The target is the MATH domain of the Arabidopsis thaliana MATH domain and coiled-coil domain-containing protein At2g42475: KTSFTFEIENFSERKYLIWSPIFISGQCHWFVKVYPIKDNNYDHVSVYLHVANPQSLRPGWKRRAHFSLILSNQSGKEVKIPSDSCDLFCTELSSSYPKILPPIKLKEEGFLENDKLIITVEV

The starting design is a helical minibinder of 92 residues: NALIEALRRGGSSEDVRAIAEELARLLQRAGVQIEVEQLRRMYERIAKDRGSESAAEFVLFVEDEVEDGSMSAREIADALAEYRESFERALQ

Co-folded model of the target and the binder:
């Protein structure tokens, strides 16, 4: 089980899909997709986990895995979004299934200190 | 859109060339100059590193933002540069 943390700076300026760096867990390469959602009422994110470097995997490769997301700030506040069910990953068209986080008002909940969003993924 | 769905499954070199040509035309009309080959290489790099579904998402992003008309040429160019920087860092 591996924990990977990355930071998104200048979050208020982000309008587009953000990809994390590629990281290794369980002998697989992974990355995180972050979709900023700008609601008239509040800002939040949808976060997805995706298999990276699919050419290094055998055809028909599949894996079931739980993953958890942790939002944190520099003041030590954390919110953990646990895996509710086992996700199926593969290298084909269904290589990533969305794991949509509950709407969180990131700024009001204190997760945008210095306009930075800190995300940790445990796989 | 049948071409986009084919790209999600790993489109042929002909499919990739066709979409790169379409993207170049859309971007040129929006005032952004970029060569077809540069777009093709961006697509191929994303597909290699992050999968064909991710590469198709890049194509959809460009089409949607350009056709929506809400972004200026400068904003579109900045977004493309940000994407390029983002996936180049993924190889560190």
């Amino acid at each position: 089980k591996t924990s990977f943390t990355f930071e998104i700076e200048n979050f208020s300026e982000r309008k587009y899909l953000i990809w994390s760096p590629i990281f290794i867990s369980g002998q697989c390469h992974w990355f995180v997709k972050v979709y900023p959602i700008k609601d008239n009422n509040y800002d939040h994110v949808s976060v997805y986990l995706h298999v990276a470097n699919p050419q290094s995997l055998r055809p028909g490769w599949k894996r079931r895995a739980h993953f958890s997301l942790i939002l944190s700030n520099q003041s030590g506040k954390e919110v953990k979004i646990p895996s509710d069910s086992c996700d199926l990953f593969c290298t084909e068209l269904s290589s990533s299934y969305p794991k949509i986080l509950p709407p969180i008002k990131l700024k009001e909940e204190g997760f945008l200190e210095n306009d930075k969003l800190i995300i940790t993924v445990e796989v | 859109n049948a071409l986009i769905e084919a790209l999600r499954r790993g489109g042929s070199s002909e499919d990739v060339r066709a979409i790169a040509e379409e993207l170049a035309r859309l971007l040129q009309r929006a005032g952004v100059q970029i060569e077809v080959e540069q777009l093709r290489r961006m697509y191929e790099r994303i597909a290699k590193d992050r999968g064909s579904e991710s590469a198709a998402e890049f194509v959809l992003f460009v089409e949607d933002e350009v056709e929506d008309g809400s972004m200026s040429a400068r904003e579109i160019a900045d977004a493309l540069a940000e994407y390029r920087e983002s996936f180049e860092r993924a190889l560190q």

The site on the target is a loop running from R14 to I22, which includes the aromatics Y16 and W19, together with strand residues F31, K33 and Y35 and a stretch from H50 to Q55. The binder faces it with helices 3, 4 and 5. Nobody has measured binding here; every structure and outcome is a model's prediction. Each trial edits the baseline, meaning the best design so far.

Trial 1 combines R8A, E57L and A90G, and comes out far behind in the prediction. The model no longer places the binder reliably. Binder R8 and A90 have no steady contacts to lose, whereas E57 in helix 4 forms a salt bridge with target K33 and a hydrogen bond with Y35. Leucine can make neither, so E57L is the natural suspect, though it is not isolated.

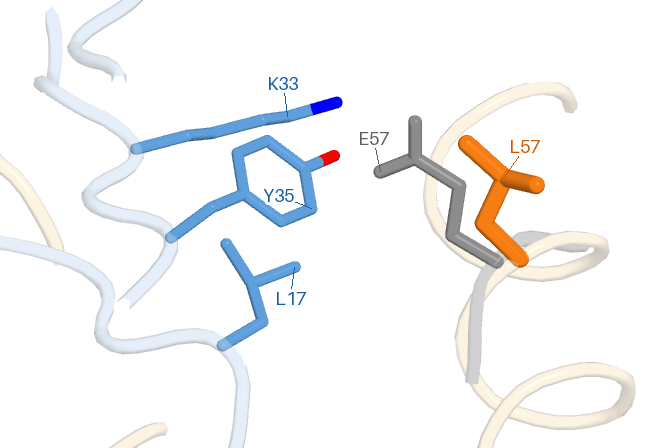
E57L laid onto the earlier pose, with the old side chain gray, the new one orange, and target L17, K33 and Y35 blue. Only one of the repeated predictions is pictured each time, with dashes for its possible hydrogen bonds; the discussion ignores those that don't recur across predictions.

Trial 2 is S54N, and predicted binding is essentially unchanged. This helix 4 serine hydrogen-bonds to target K33. Asparagine keeps that bond and also rests against and hydrogen-bonds to target H50, but the extra contact brings no clear gain and the edit is dropped.

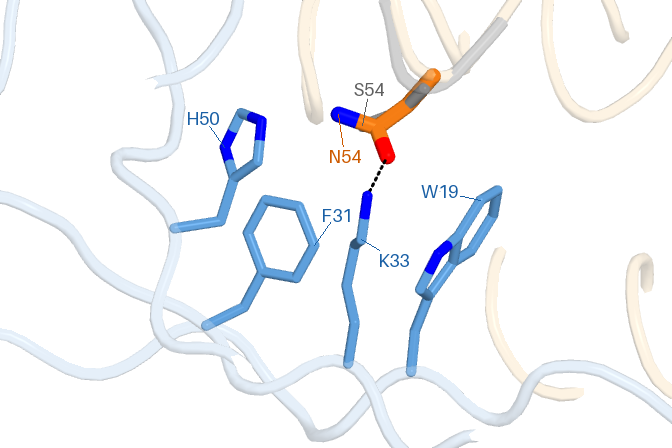
S54N beside target W19, F31, K33 and H50.

With R9K, R50E and E75F in trial 3, the modelled interface deteriorates badly, leaving no dependable pose. Binder R9 has no steady contact and E75 only grazes the target, but R50 in helix 3 lies against target W19 and F31 and hydrogen-bonds to the S20 backbone. A shorter, negative side chain probably suits that aromatic patch poorly, although the other edits may contribute.

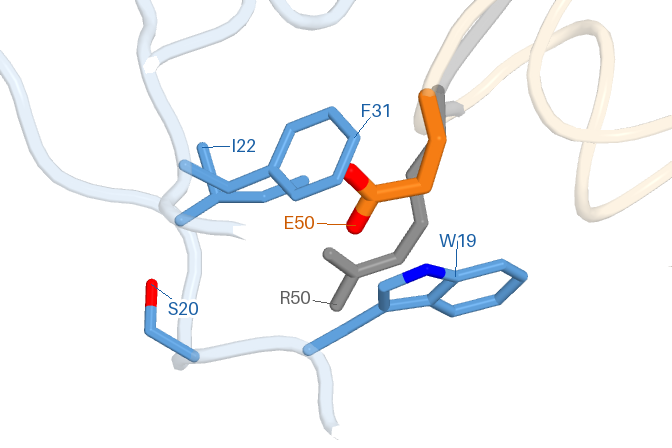
R50E laid onto the earlier pose, with target W19, S20, I22 and F31.

Trial 4 brings R50Y, S54D and R89E, and predicted binding is improved. Binder Y50 keeps the arginine's contacts and adds packing with target I22 and a backbone-to-backbone hydrogen bond with N53. Binder D54 turns the hydrogen bond to target K33 into a salt bridge and touches W19, while E89 in helix 5 pairs with target R14, where arginine had no steady partner.

Elsewhere, binder E82 gains hydrogen bonds to the target K15 and Y16 backbone and packing with Y16, while binder K48, D49 and M71 lose contacts. A ring on a hydrophobic patch and acids facing basic residues all make chemical sense, so the credit cannot be divided. All three edits enter the baseline.

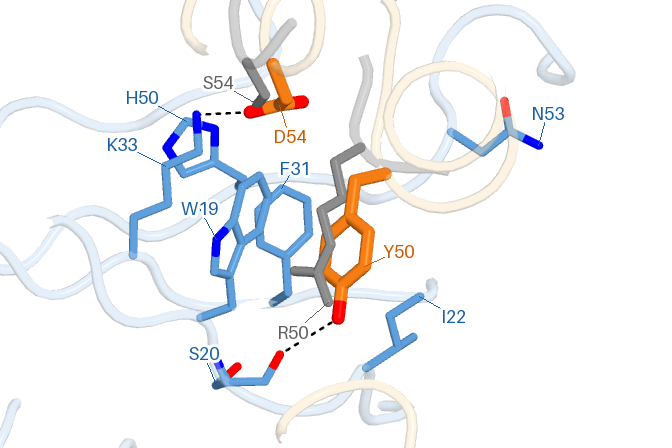
R50Y and S54D among target W19, I22, F31, K33 and N53.

Trial 5, with R9S, F61Y and S86A, is predicted to be very harmful. Binder S9 only brushes target Q55, and Y61 in helix 4 keeps the phenylalanine's contact with target Y16 while adding a hydrogen bond to the L17 backbone. In helix 5, alanine removes the hydroxyl through which S86 bonds to the backbone of target L17 and W19. Binder E57 and E82 also lose hydrogen bonds. These losses may outweigh new contacts from binder E65, M71 and E75, but no single edit can be blamed.

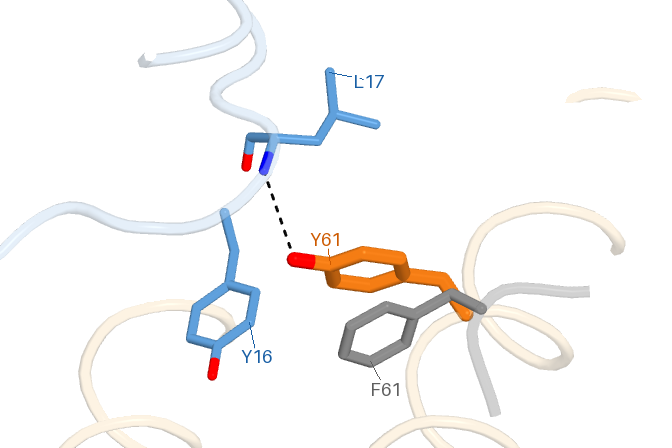
F61Y next to target Y16 and L17.

In trial 6, Y50S makes the modelled interaction much weaker, and the binder's placement becomes uncertain. Serine is presumably too small to replace a ring that spans target W19, I22 and F31.

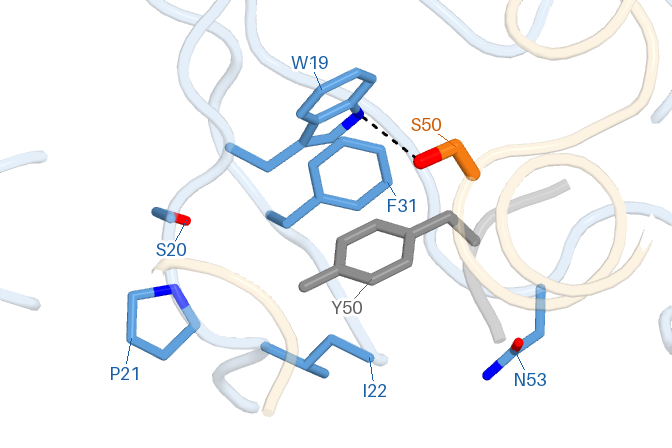
Y50S with target W19, S20, I22, F31 and N53.

Trial 7 tries Y50D, which also falls far behind in the prediction, without a reliable pose. Aspartate gives up the same ring and would put a charge against a largely nonpolar surface.

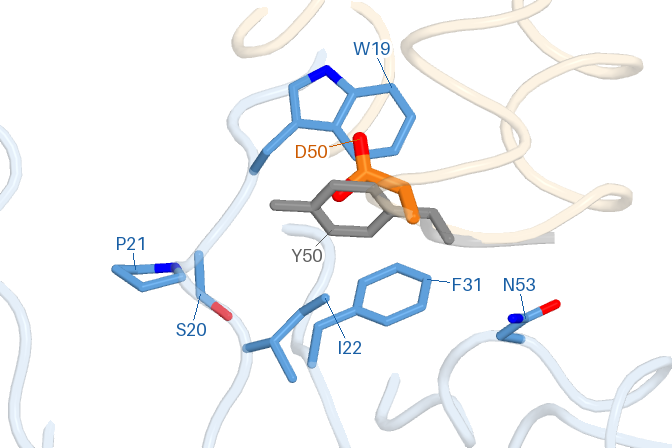
Y50D laid onto the earlier pose, near target W19, I22 and F31.

Trial 8 is E82D, and predicted binding is sharply reduced. The helix 5 glutamate lies against target R14 and Y16 and hydrogen-bonds to the K15 and Y16 backbone. Aspartate makes only a salt bridge with target R14, and binder D54 and Y83 lose some packing. The charge is the same, so reach looks like the issue: the side chain is one methylene shorter.

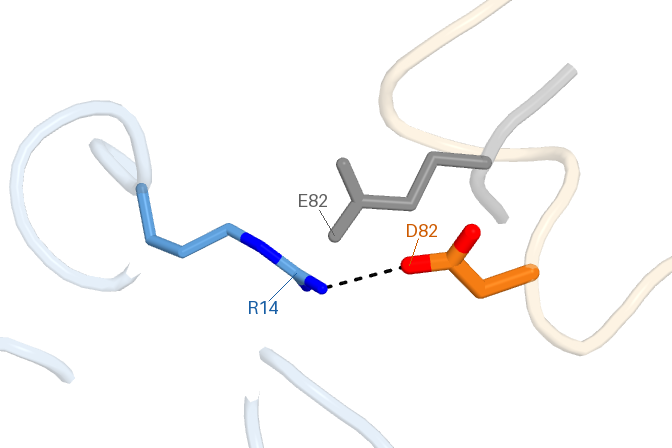
E82D and target R14, with the old binder laid onto the new pose.

Y50R, D54T and E57M make up trial 9, where the modelled interface deteriorates severely and no trustworthy pose remains. The edits remove the binder's tyrosine ring and the acids that pair with target K33. Arginine at position 50 is compatible with the starting interface, which points toward the lost acids without proving the case.

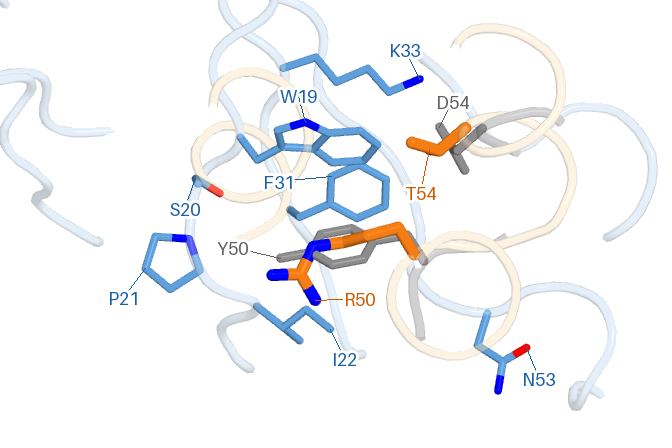
Y50R and D54T laid onto the earlier pose, with target W19, I22, F31 and K33.

Trial 10, D49V, comes out ahead in the prediction. The aspartate in helix 3 only skims target I22, A52 and N53, whereas valine settles against I22 and hydrogen-bonds to N53 through its own backbone. A small hydrophobic group is plausibly a better neighbour for isoleucine than a carboxylate is. V49 joins the baseline.

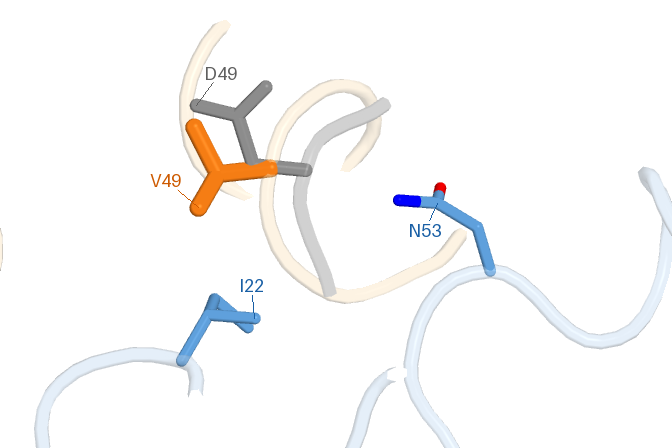
D49V beside target I22 and N53.

In trial 11, E53L leaves the modelled interaction far weaker. This helix 4 position is marginal both before and after, with glutamate brushing target S94 and leucine brushing target E92. The contacts do not explain the loss.

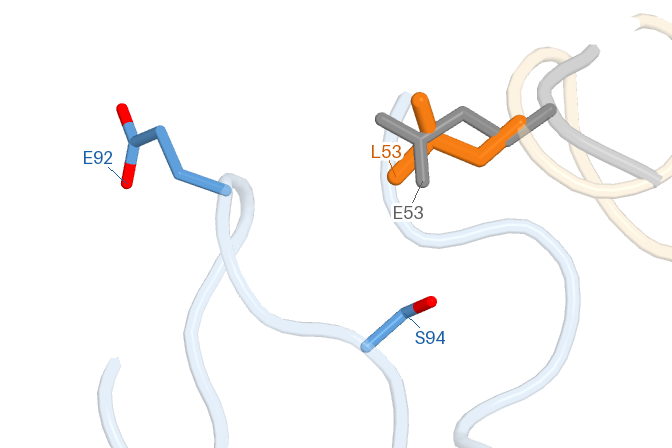
E53L with target E92 and S94.

Trial 12 repeats Y50S on the baseline carrying V49, and predicted binding is again greatly reduced. The model cannot settle on a pose, suggesting that the neighbouring valine cannot make up for the ring's packing with target W19, I22 and F31.

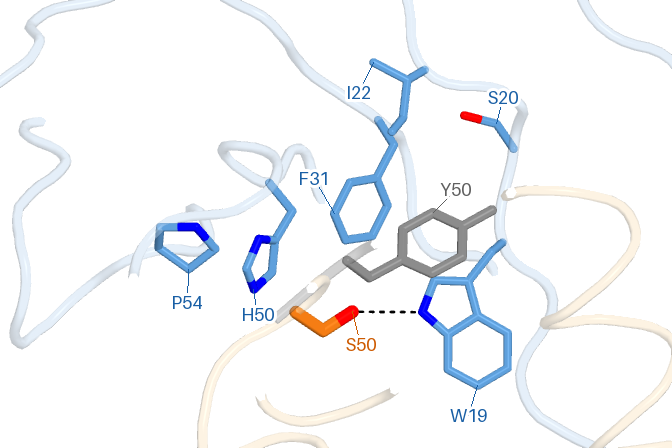
Y50S among target W19, S20, I22, F31, H50 and P54.

Trial 13, K48R, is predicted to be harmless but no real help. This helix 3 residue hydrogen-bonds to target N53 through its backbone either way, which probably explains the indifference. The baseline keeps lysine.

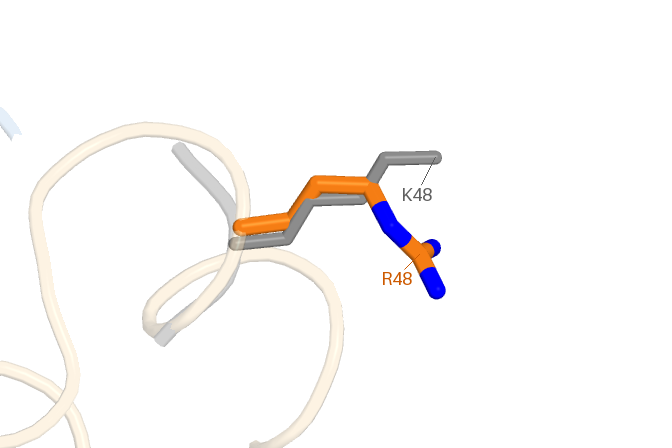
K48R, with no target residue close enough to be drawn.

With E57F in trial 14, the modelled interface gets much worse and the pose is unreliable. Glutamate packs against target Y35 as well as bonding to it and to K33. Phenylalanine might offer packing but cannot supply the polar bonds, so the carboxylate appears to matter, consistent with the variants containing leucine or methionine here.

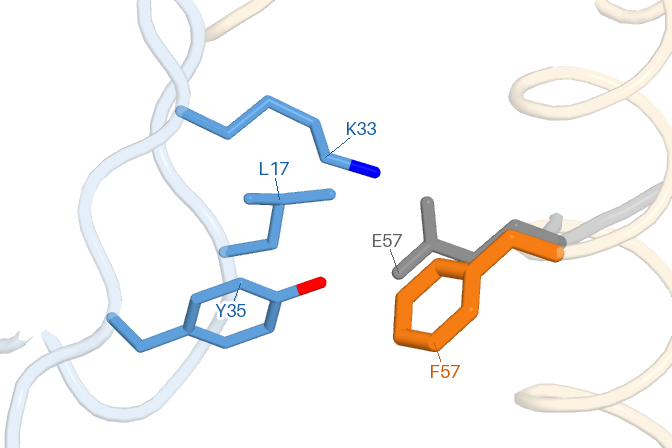
E57F near target L17, K33 and Y35.

Trial 15 combines K48L, Y50I and E82L, and is predicted to be very harmful, with the binder's position left in doubt. Binder K48 bonds to target N53 through its backbone, which leucine could in principle still do. Isoleucine, however, lacks the ring that covers target W19, I22 and F31, and a leucine side chain at binder position 82 cannot hydrogen-bond to the target K15 and Y16 backbone. Either loss could account for the result, and this trial does not separate them.

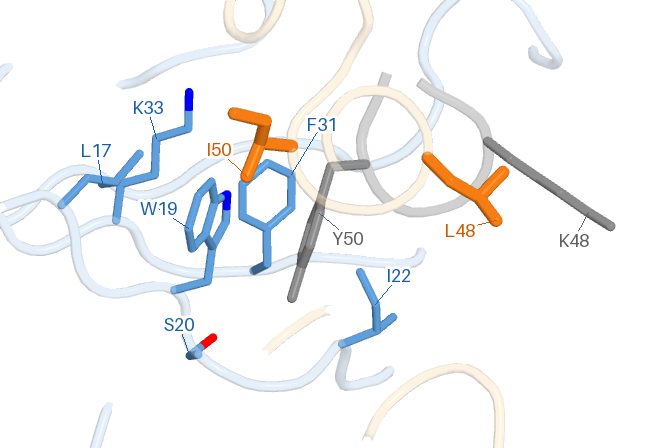
Y50I and K48L laid onto the earlier pose, with target W19, S20, I22 and F31.

Trial 16 is E65L, and the modelled interaction gets stronger. The helix 4 glutamate is only just in contact with target Y16, and leucine has no steady contact at all. Elsewhere, binder S52 gains a hydrogen bond to target Q55, while binder D54 and E57 lose some packing. The contacts offer no clear explanation, and the effect may be indirect. L65 is carried forward.

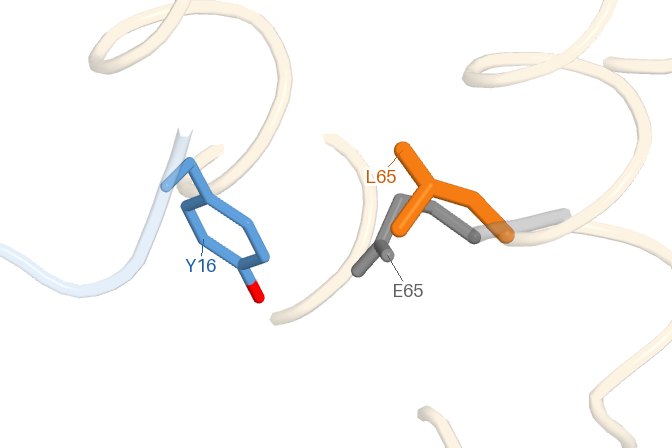
E65L near target Y16.

In trial 17, I46S comes out far behind in the prediction, and no convincing pose is found. This helix 3 isoleucine rests against target W19. A small, polar serine would probably leave that part of the tryptophan without a hydrophobic partner.

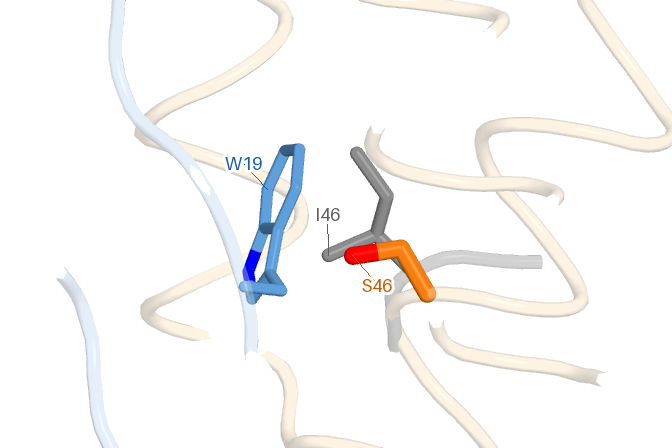
I46S beside target W19.

Trial 18 is S86D, and predicted binding is heavily reduced, with the model unsure where the binder sits. The helix 5 serine hydrogen-bonds to the backbone of target L17 and lies close against W19. Aspartate is larger, charged and normally unable to donate a hydrogen bond, so it likely fits this spot poorly. A role for the hydroxyl also agrees with the variant containing S86A.

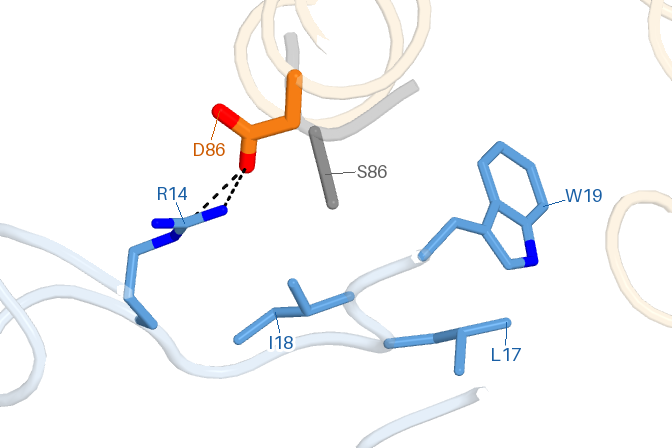
S86D among target R14, L17, I18 and W19.

The best design overall is the baseline from trial 16, which carries D49V, R50Y, S54D, E65L and R89E. It comes out far ahead of the start in the prediction, and its interface is modelled with confidence. Its sequence is: NALIEALRRGGSSEDVRAIAEELARLLQRAGVQIEVEQLRRMYERIAKVYGSEDAAEFVLFVEDLVEDGSMSAREIADALAEYRESFEEALQ

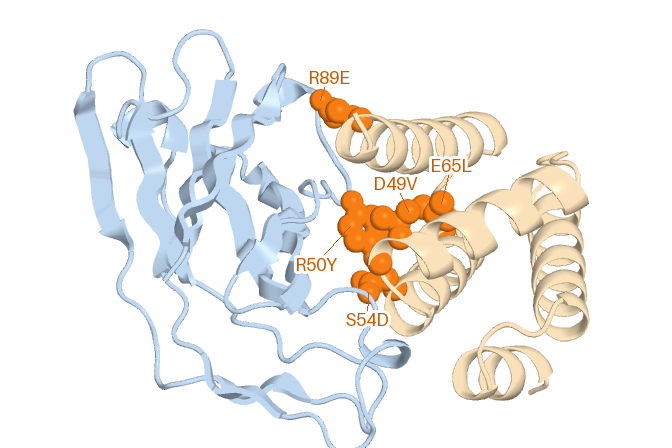
The whole final complex, with the target pale blue, the binder pale orange, and the side chains that differ from the start as orange spheres.

Against this target, the predictions favor a binder that surrounds target W19 with hydrophobic and aromatic side chains, here binder I46, Y50, Y83 and F87. Binder position 50 appears to need a large side chain that can also cover target F31: arginine is workable, and the leading designs have tyrosine. Next to it, valine is favored over aspartate at position 49. Binder F61 and A79 supply nonpolar contacts to target Y16, though neither is tested alone.

Around that core, the predictions favor well-placed polar groups. These are binder E57 for target K33 and Y35, binder E82 with enough length to reach the target K15 and Y16 backbone, and the small hydroxyl of binder S86 beside target L17. Binder D54 and E89 add salt bridges to target K33 and R14 respectively, although their benefit is seen only together with Y50.

On the binder, the predictions argue against serine or an acid at 50, serine at 46, hydrophobic replacements at 57, and aspartate at 82 or 86. Position 48 accepts lysine or arginine. Positions at the edge of the interface need individual checks, since replacing glutamate with leucine is predicted to help at 65 and to do great harm at 53.